# Changing a minibinder against MqsR

The target is the bacterial mRNA interferase MqsR.

Target sequence: MEKNKPHCPLQRVKELISEGRFNMTKTATASAAALDFTEEAVMQELLALNRGEFYKSMTTYNNHKVWQDVYRHASAVGMLYVKLTVIEDVLLVSFKELKNDLS

Starting binder: ERFRFYFFDDDSVYEYELTEEEIELLLRVLRRRGLEVRRIDFAFFDFGGSSEFEEAFEEFKRELRRR

This is the structural model for those sequences.
């Protein structure tokens, strides 16, 4: 399922990150490292997101109760595909170079 | 007491409501099958390989029935 509004307001996402309530999956960590981002640098990019960069919210493939917010973020290294979920803390699920076929 | 646990891979999230004893059993089954599972937080886990995870969960259920 998809929707065109964030499931978690961006302001709330940034509040959680600023409180240190932030985690990354193994996949997101590896992708960020491949782009030479430390975890701290990733957090700074997320704090720099703006509402205009929001792309869509979508449920996970196997669980239609868990929503993931997707941003297409302009960074110094180019356009990034950023996917996160908020159940309690912010969990970064994707942080990789944006390509035309990413959804 | 039961807690909701979340297991993430690339595009999937498996969630289960388990006691602390049950989650410890599940983790033992996962480890025995050679699945790499990383605990992100108390209730949040990261893993690779969705089909292997589902099979491990079925084995865990069989072990629970023996108890």
């Amino acid at each position: 399922m998809e929707k065109n509004k964030p499931h978690c307001p961006l302001q709330r996402v940034k509040e959680l990150i600023s409180e240190g309530r932030f985690n990354m999956t193994k996949t997101a960590t590896a992708s960020a490292a491949a782009l030479d981002f430390t975890e701290e640098a990733v957090m700074q990019e997320l704090l720099a997101l703006n509402r205009g960069e929001f792309y869509k919210s979508m449920t996970t493939y196997n669980n239609h109760k868990v929503w993931q917010d997707v941003y297409r973020h302009a960074s110094a290294v180019g356009m990034l595909y950023v996917k996160l979920t908020v159940i309690e803390d912010v969990l970064l699920v994707s942080f990789k170079e944006l390509k035309n076929d990413l959804s | 007491e039961r807690f909701r646990f979340y297991f993430f891979d690339d595009d999937s999230v498996y969630e289960y409501e388990l006691t602390e004893e049950e989650i410890e059993l599940l983790l033992r089954v996962l480890r025995r099958r050679g699945l790499e599972v990383r605990r992100i937080d108390f209730a949040f886990f990261d893993f690779g390989g969705s089909s292997e995870f589902e099979e491990a969960f079925e084995e865990f259920k069989r072990e629970l029935r023996r108890r």

All structures and effects on binding described here are computed predictions, not measurements.

## Ile40Leu

Binder Ile40, on strand 3, rests against target Asn23 and Leu91. Which binds more tightly, this variant or the parent sequence (the best design so far)?

Prediction: The variant, which becomes the parent sequence. Leu40 keeps the Leu91 contact but loses Asn23. Its different branching may fit better, though the contacts do not explain the gain.

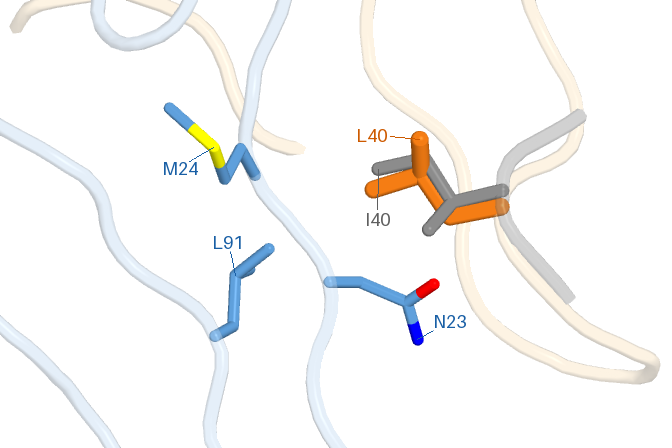
Ile40Leu near target Asn23, Met24 and Leu91, with the old side chain gray, the new one orange and target residues blue. In every panel, a dashed line is a polar contact in that particular model; the description keeps to bonds found in a majority of the models.

## Tyr6Phe/Ser12Asp/Arg38Lys

Binder Tyr6 lies against target Val66 and Ile87, Ser12 grazes Thr60 and Asn62, and Arg38 hydrogen-bonds to the Met24 backbone. What do these changes do to affinity?

Prediction: They reduce it sharply. No reliable complex emerges. The lost hydroxyls, added negative charge or shorter basic side chain could each be responsible.

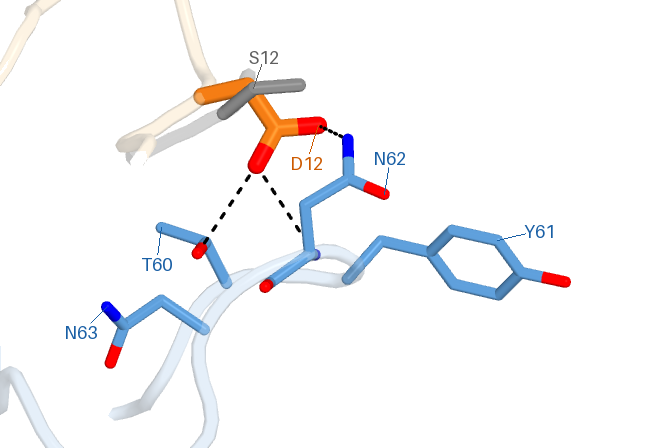
Ser12Asp beside target Thr60, Tyr61, Asn62 and Asn63.

## Asp11Glu/Ser12Ala/Phe44Ile

Binder loop residues Asp11 and Ser12 skim the target's Thr60–Asn62 loop, while Phe44 meets target Ile87 and Glu88. Where does this variant land relative to the parent sequence?

Prediction: Above it, and all three changes carry forward. Glu11 remains peripheral, Ala12 settles against target Tyr61, and Ile44 keeps Ile87 but leaves Glu88. A methyl group against an aromatic ring plausibly helps, but no single change can be credited.

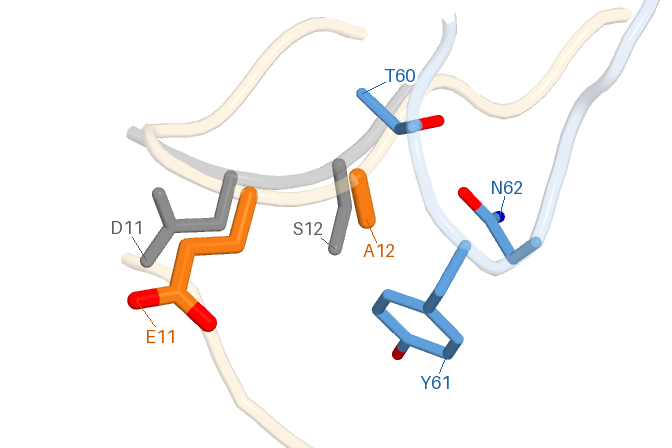
Asp11Glu and Ser12Ala beside target Thr60, Tyr61 and Asn62.

## Arg38Ala

Binder Arg38, on strand 3, hydrogen-bonds to the backbone of target Met24 and leans on Lys26. Does this change leave affinity intact?

Prediction: No, affinity drops steeply, and the binder's placement becomes uncertain. Alanine has neither arginine's reach nor its side-chain hydrogen-bond donors, so the link to Met24 is probably an important anchor.

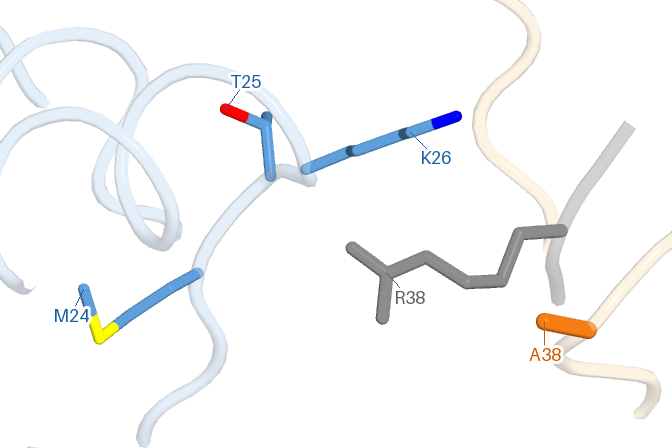
Arg38Ala overlaid on the parent pose, near target Met24, Thr25 and Lys26.

## Asp9Ser/Tyr14Phe

Binder Asp9, in a loop, has no lasting target contact, and Tyr14, on strand 2, brushes target Tyr61 and Asn62. Which binds more tightly, variant or parent sequence?

Prediction: The variant, so both changes are kept. Ser9 lightly touches target Val93, and Phe14 grazes only Asn62. Such faint contacts do not explain the gain; shedding a charge or a hydroxyl at the rim may help.

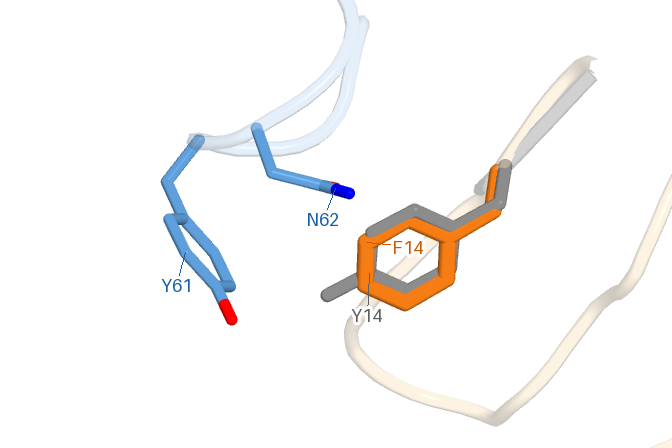
Tyr14Phe beside target Tyr61 and Asn62.

## Tyr6His/Ala12Ile/Val13Tyr

Binder Tyr6 covers target Val66 and Ile87, and Ala12 meets Tyr61. Binder Val13 sits against target Asn63 and Val66, with a backbone hydrogen bond to Asn62. How does affinity respond?

Prediction: It falls greatly, with no dependable binding arrangement. Larger side chains at 12 and 13 may crowd the target loop, and histidine is a more polar partner for the hydrophobic patch.

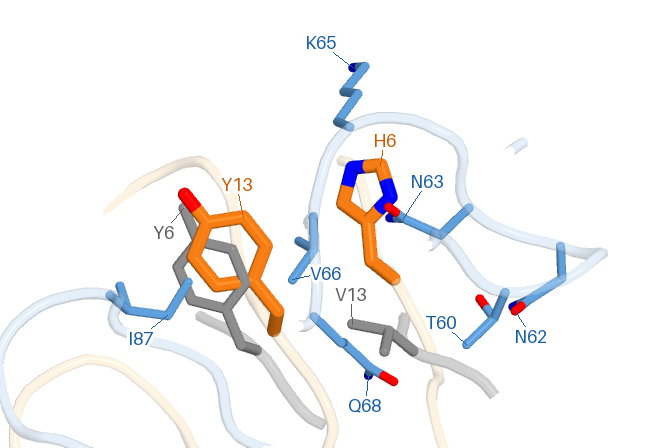
Val13Tyr and Tyr6His overlaid on the parent pose, near target Asn62, Asn63, Val66 and Ile87.

## Asp10Ala/Glu11Arg/Ile44Arg

Binder Asp10 contacts target Thr27, Glu11 skims Thr60–Asn62, and Ile44 rests on Ile87. Does this variant rank above or below the parent sequence?

Prediction: Far below it, and the complex is poorly defined. Arg44 would put a charge against hydrophobic Ile87, although stripping both acids from the binder loop could matter as much.

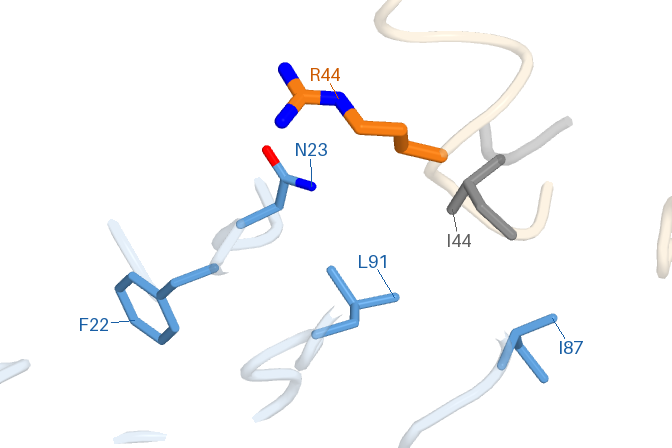
Ile44Arg overlaid on the parent pose, near target Phe22, Asn23, Ile87 and Leu91.

## Glu11Leu/Ala12Gly/Arg38Glu

Binder Glu11 grazes target Thr60–Asn62, Ala12 lies against Tyr61, and Arg38 bonds to the Met24 backbone. Is affinity preserved?

Prediction: No, it drops substantially. Leu11 and Gly12 only brush the target loop, losing Tyr61, and Glu38 merely grazes target Lys26. Binder Phe8 gains target Val93 without compensating. Glutamate cannot donate the Met24 hydrogen bond, a likely contributor given Arg38Ala.

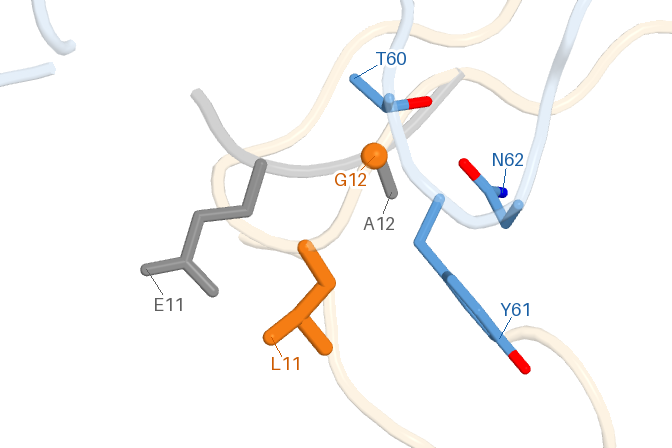
Ala12Gly and Glu11Leu beside target Thr60, Tyr61 and Asn62.

## Phe8Gln/Val13His/Glu15Tyr

Binder Phe8 nestles among target Val66, Thr85, Ile87 and Leu91. Binder Val13 meets target Asn62, Asn63 and Val66, and Glu15 hydrogen-bonds to Asn63. Does the variant or the parent sequence bind more tightly?

Prediction: The parent sequence, by a wide margin. The variant finds no convincing placement. Polar side chains at 8 and 13 probably suit this largely nonpolar patch poorly, and Tyr15 may forfeit the Asn63 bond.

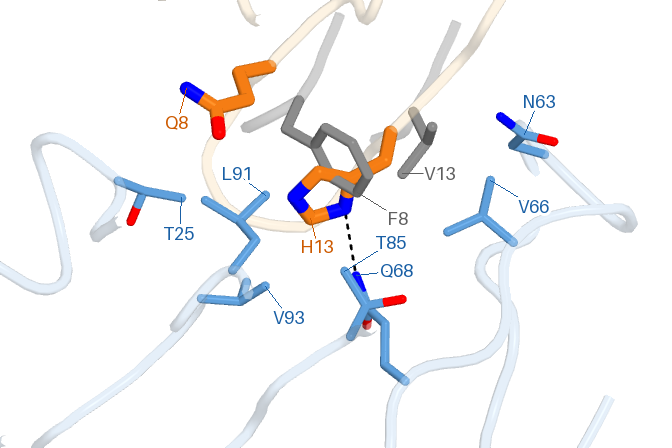
Val13His and Phe8Gln near target Asn63, Val66, Thr85 and Leu91.

## Asp10Tyr/Glu11His

Binder Asp10 sits against target Thr27, and Glu11 lightly touches Thr60–Asn62. What happens to affinity?

Prediction: It is greatly reduced, and the binding geometry is unresolved. Two rings replace two acids, so either added bulk or lost charge could unsettle this short binder loop.

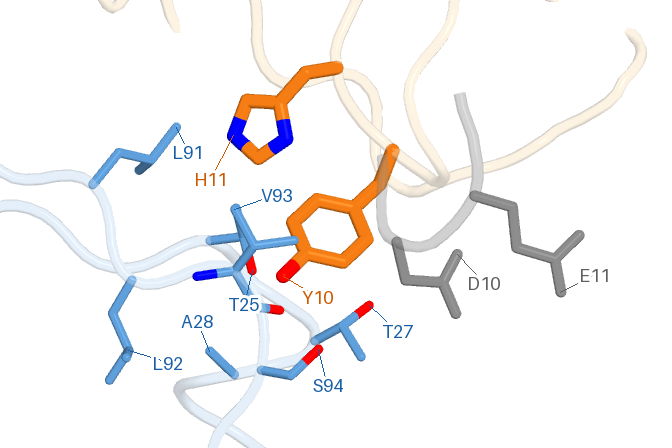
Glu11His and Asp10Tyr overlaid on the parent pose, near target Thr25, Thr27 and Val93.

## Asp41Leu

Binder Asp41, on strand 3, lies close to target Glu88 and Asp89, which share its negative charge. Where does this variant land against the parent sequence?

Prediction: Far below it, with no trustworthy complex. Removing a repulsion would ordinarily help, so the contacts do not explain this. Leucine may be ill-suited to such charged surroundings, or aspartate may support the binder's local shape.

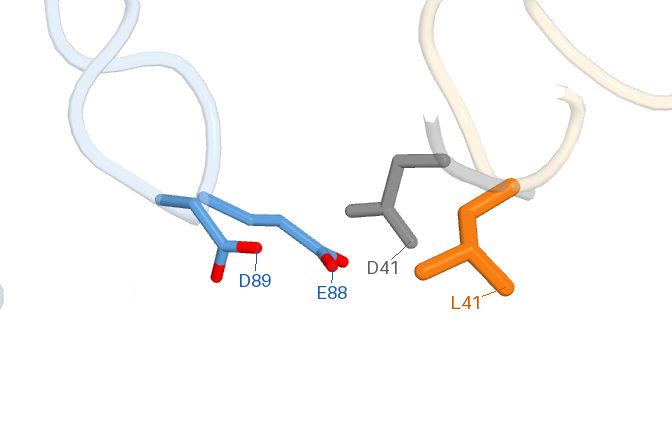
Asp41Leu beside target Glu88 and Asp89.

## Tyr6Phe/Arg38Phe/Asp46Trp

Binder Tyr6 contacts target Val66 and Ile87, and Arg38 bonds to the Met24 backbone. Binder Asp46 rests on target Thr25 and hydrogen-bonds to the Lys26 backbone. Does affinity hold?

Prediction: No, it falls steeply, and the binder cannot be placed reliably. Aromatic rings at 38 and 46 are unlikely to reproduce the bonds to the target backbone, and Tyr6Phe may add to the loss.

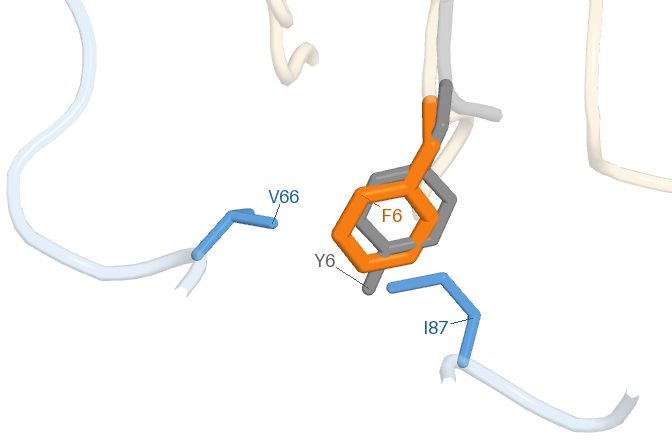
Tyr6Phe beside target Val66 and Ile87.

## Val13Ile/Phe14Arg/Asp46Lys

Binder Val13 adjoins target Asn62, Asn63 and Val66, Phe14 grazes Asn62, and Asp46 engages Thr25 and Lys26. Which is the tighter binder, variant or parent sequence?

Prediction: The parent sequence, by far. The variant's position is uncertain. Lys46 cannot accept a backbone hydrogen bond and brings positive charge near target Lys26, though the other changes may also cost affinity.

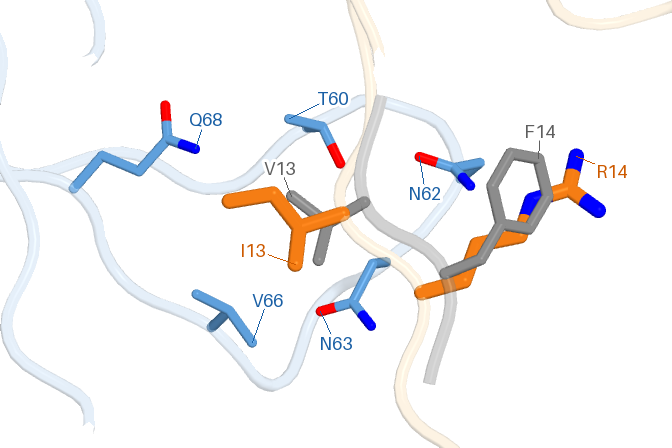
Val13Ile and Phe14Arg overlaid on the parent pose, near target Asn62, Asn63 and Val66.

## Tyr6Phe

Binder Tyr6, on strand 1, lies across target Val66 and Ile87. What does removing only its hydroxyl do to affinity?

Prediction: It reduces it sharply, leaving no credible complex. Tyr6 shows no hydrogen bond to the target, so the contacts do not reveal why. This change alone could account for the losses in both earlier variants containing it.

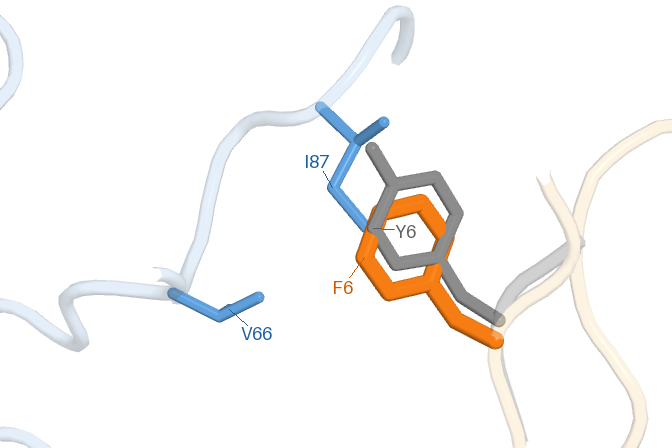
Tyr6Phe with target Val66 and Ile87.

## Arg38Lys/Asp46Ala

Binder Arg38 and Asp46 hydrogen-bond to the backbone at target Met24 and Lys26, respectively, and Asp46 also touches Thr25. How does this variant rank against the parent sequence?

Prediction: Far below it, without a well-defined complex. Lysine keeps the charge but lacks arginine's reach and flat array of donors, while alanine has no side-chain acceptor. Either bond, or both, may be lost.

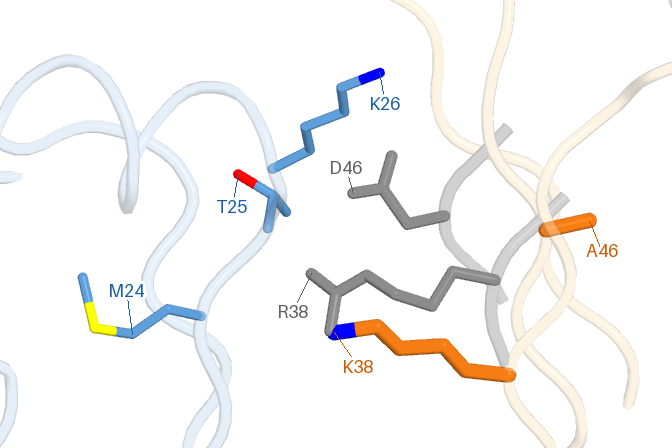
Arg38Lys and Asp46Ala overlaid on the parent pose, near target Met24, Thr25 and Lys26.

## Asp10His/Glu15Ala

Binder Asp10 touches target Thr27, and Glu15 hydrogen-bonds to Asn63. Do these changes leave affinity intact?

Prediction: No, affinity drops. His10 still meets Thr27, but Ala15 only brushes Asn63. Binder Val13 also loses Asn63, while binder Arg4 no longer sits near the like-charged target Lys65. A looser hold on Asn63 is a plausible cause, though His10 may contribute.

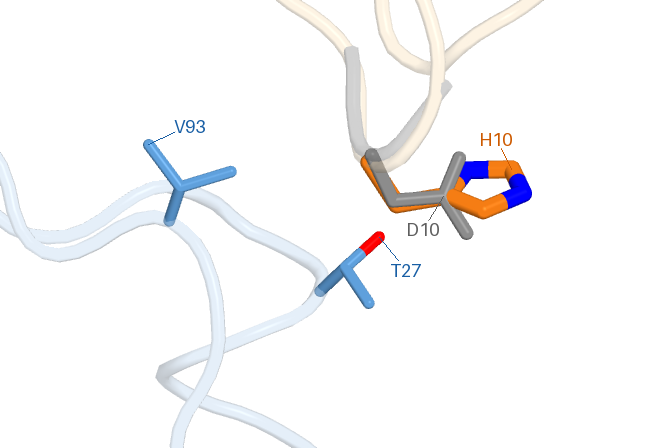
Asp10His beside target Thr27 and Val93.

## Ala12Gly/Leu40Gly/Asp46Glu

Binder Ala12 meets target Tyr61, Leu40 now rests against Asn23, and Asp46 engages Thr25 and the Lys26 backbone. Which binds more tightly, variant or parent sequence?

Prediction: The parent sequence, by a large margin. No reliable arrangement emerges for the variant. The glycines remove side-chain contacts and may loosen the binder, while the longer Glu46 may misalign the backbone hydrogen bond.

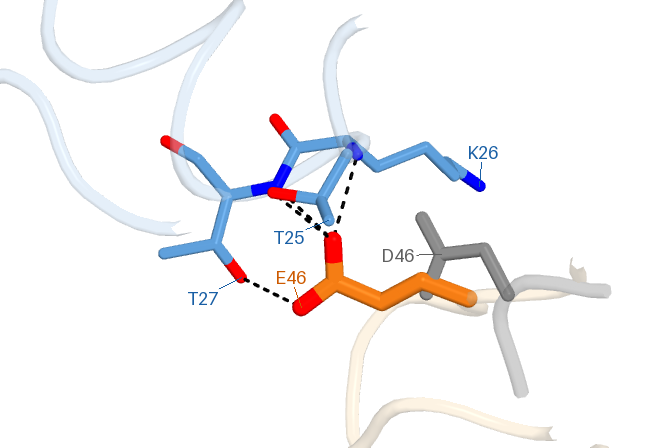
Asp46Glu beside target Thr25, Lys26 and Thr27.

## The resulting design

The best design carries Asp9Ser/Asp11Glu/Ser12Ala/Tyr14Phe/Ile40Leu/Phe44Ile. It is predicted to bind far better than the starting binder, with a confidently modelled interface.

Final binder: ERFRFYFFSDEAVFEYELTEEEIELLLRVLRRRGLEVRRLDFAIFDFGGSSEFEEAFEEFKRELRRR

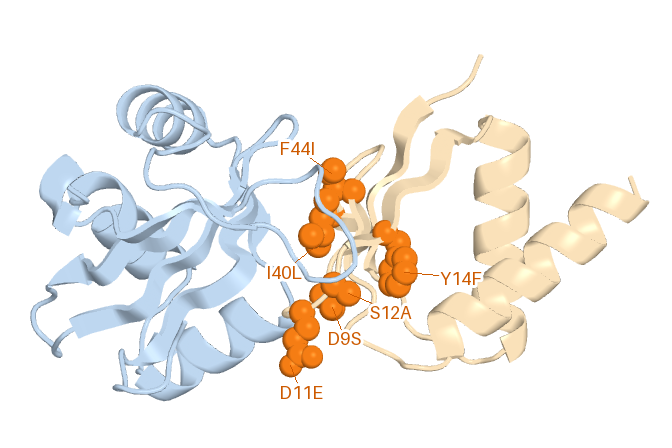
The final complex, with the target pale blue, the binder pale orange and side chains that differ from the start as orange spheres.

## What MqsR wants from a binder

The predictions favor hydrophobic cover over target Val66, Thr85, Ile87 and Leu91, supplied by binder Tyr6, Phe8, Val13 and Ile44. Position 6 prefers tyrosine even to phenylalanine. Nearby, leucine is favored over isoleucine at binder position 40.

Along target Met24–Thr27, they favor polar side chains: binder Arg38 and Asp46 bonding to the backbone, and Asp10 beside Thr27. At target Tyr61–Asn63, they favor small Ala12, the backbone hydrogen bond from Val13, and Glu15 as a partner for Asn63.

The clearest changes to avoid are Tyr6Phe, Arg38Ala and Asp41Leu, each predicted to be very costly alone, even though Asp41 faces like charges. Added bulk at binder positions 10, 12 and 13, polar residues at 8 and 44, and replacing Asp46 also look unfavorable, but that evidence comes only from combined changes.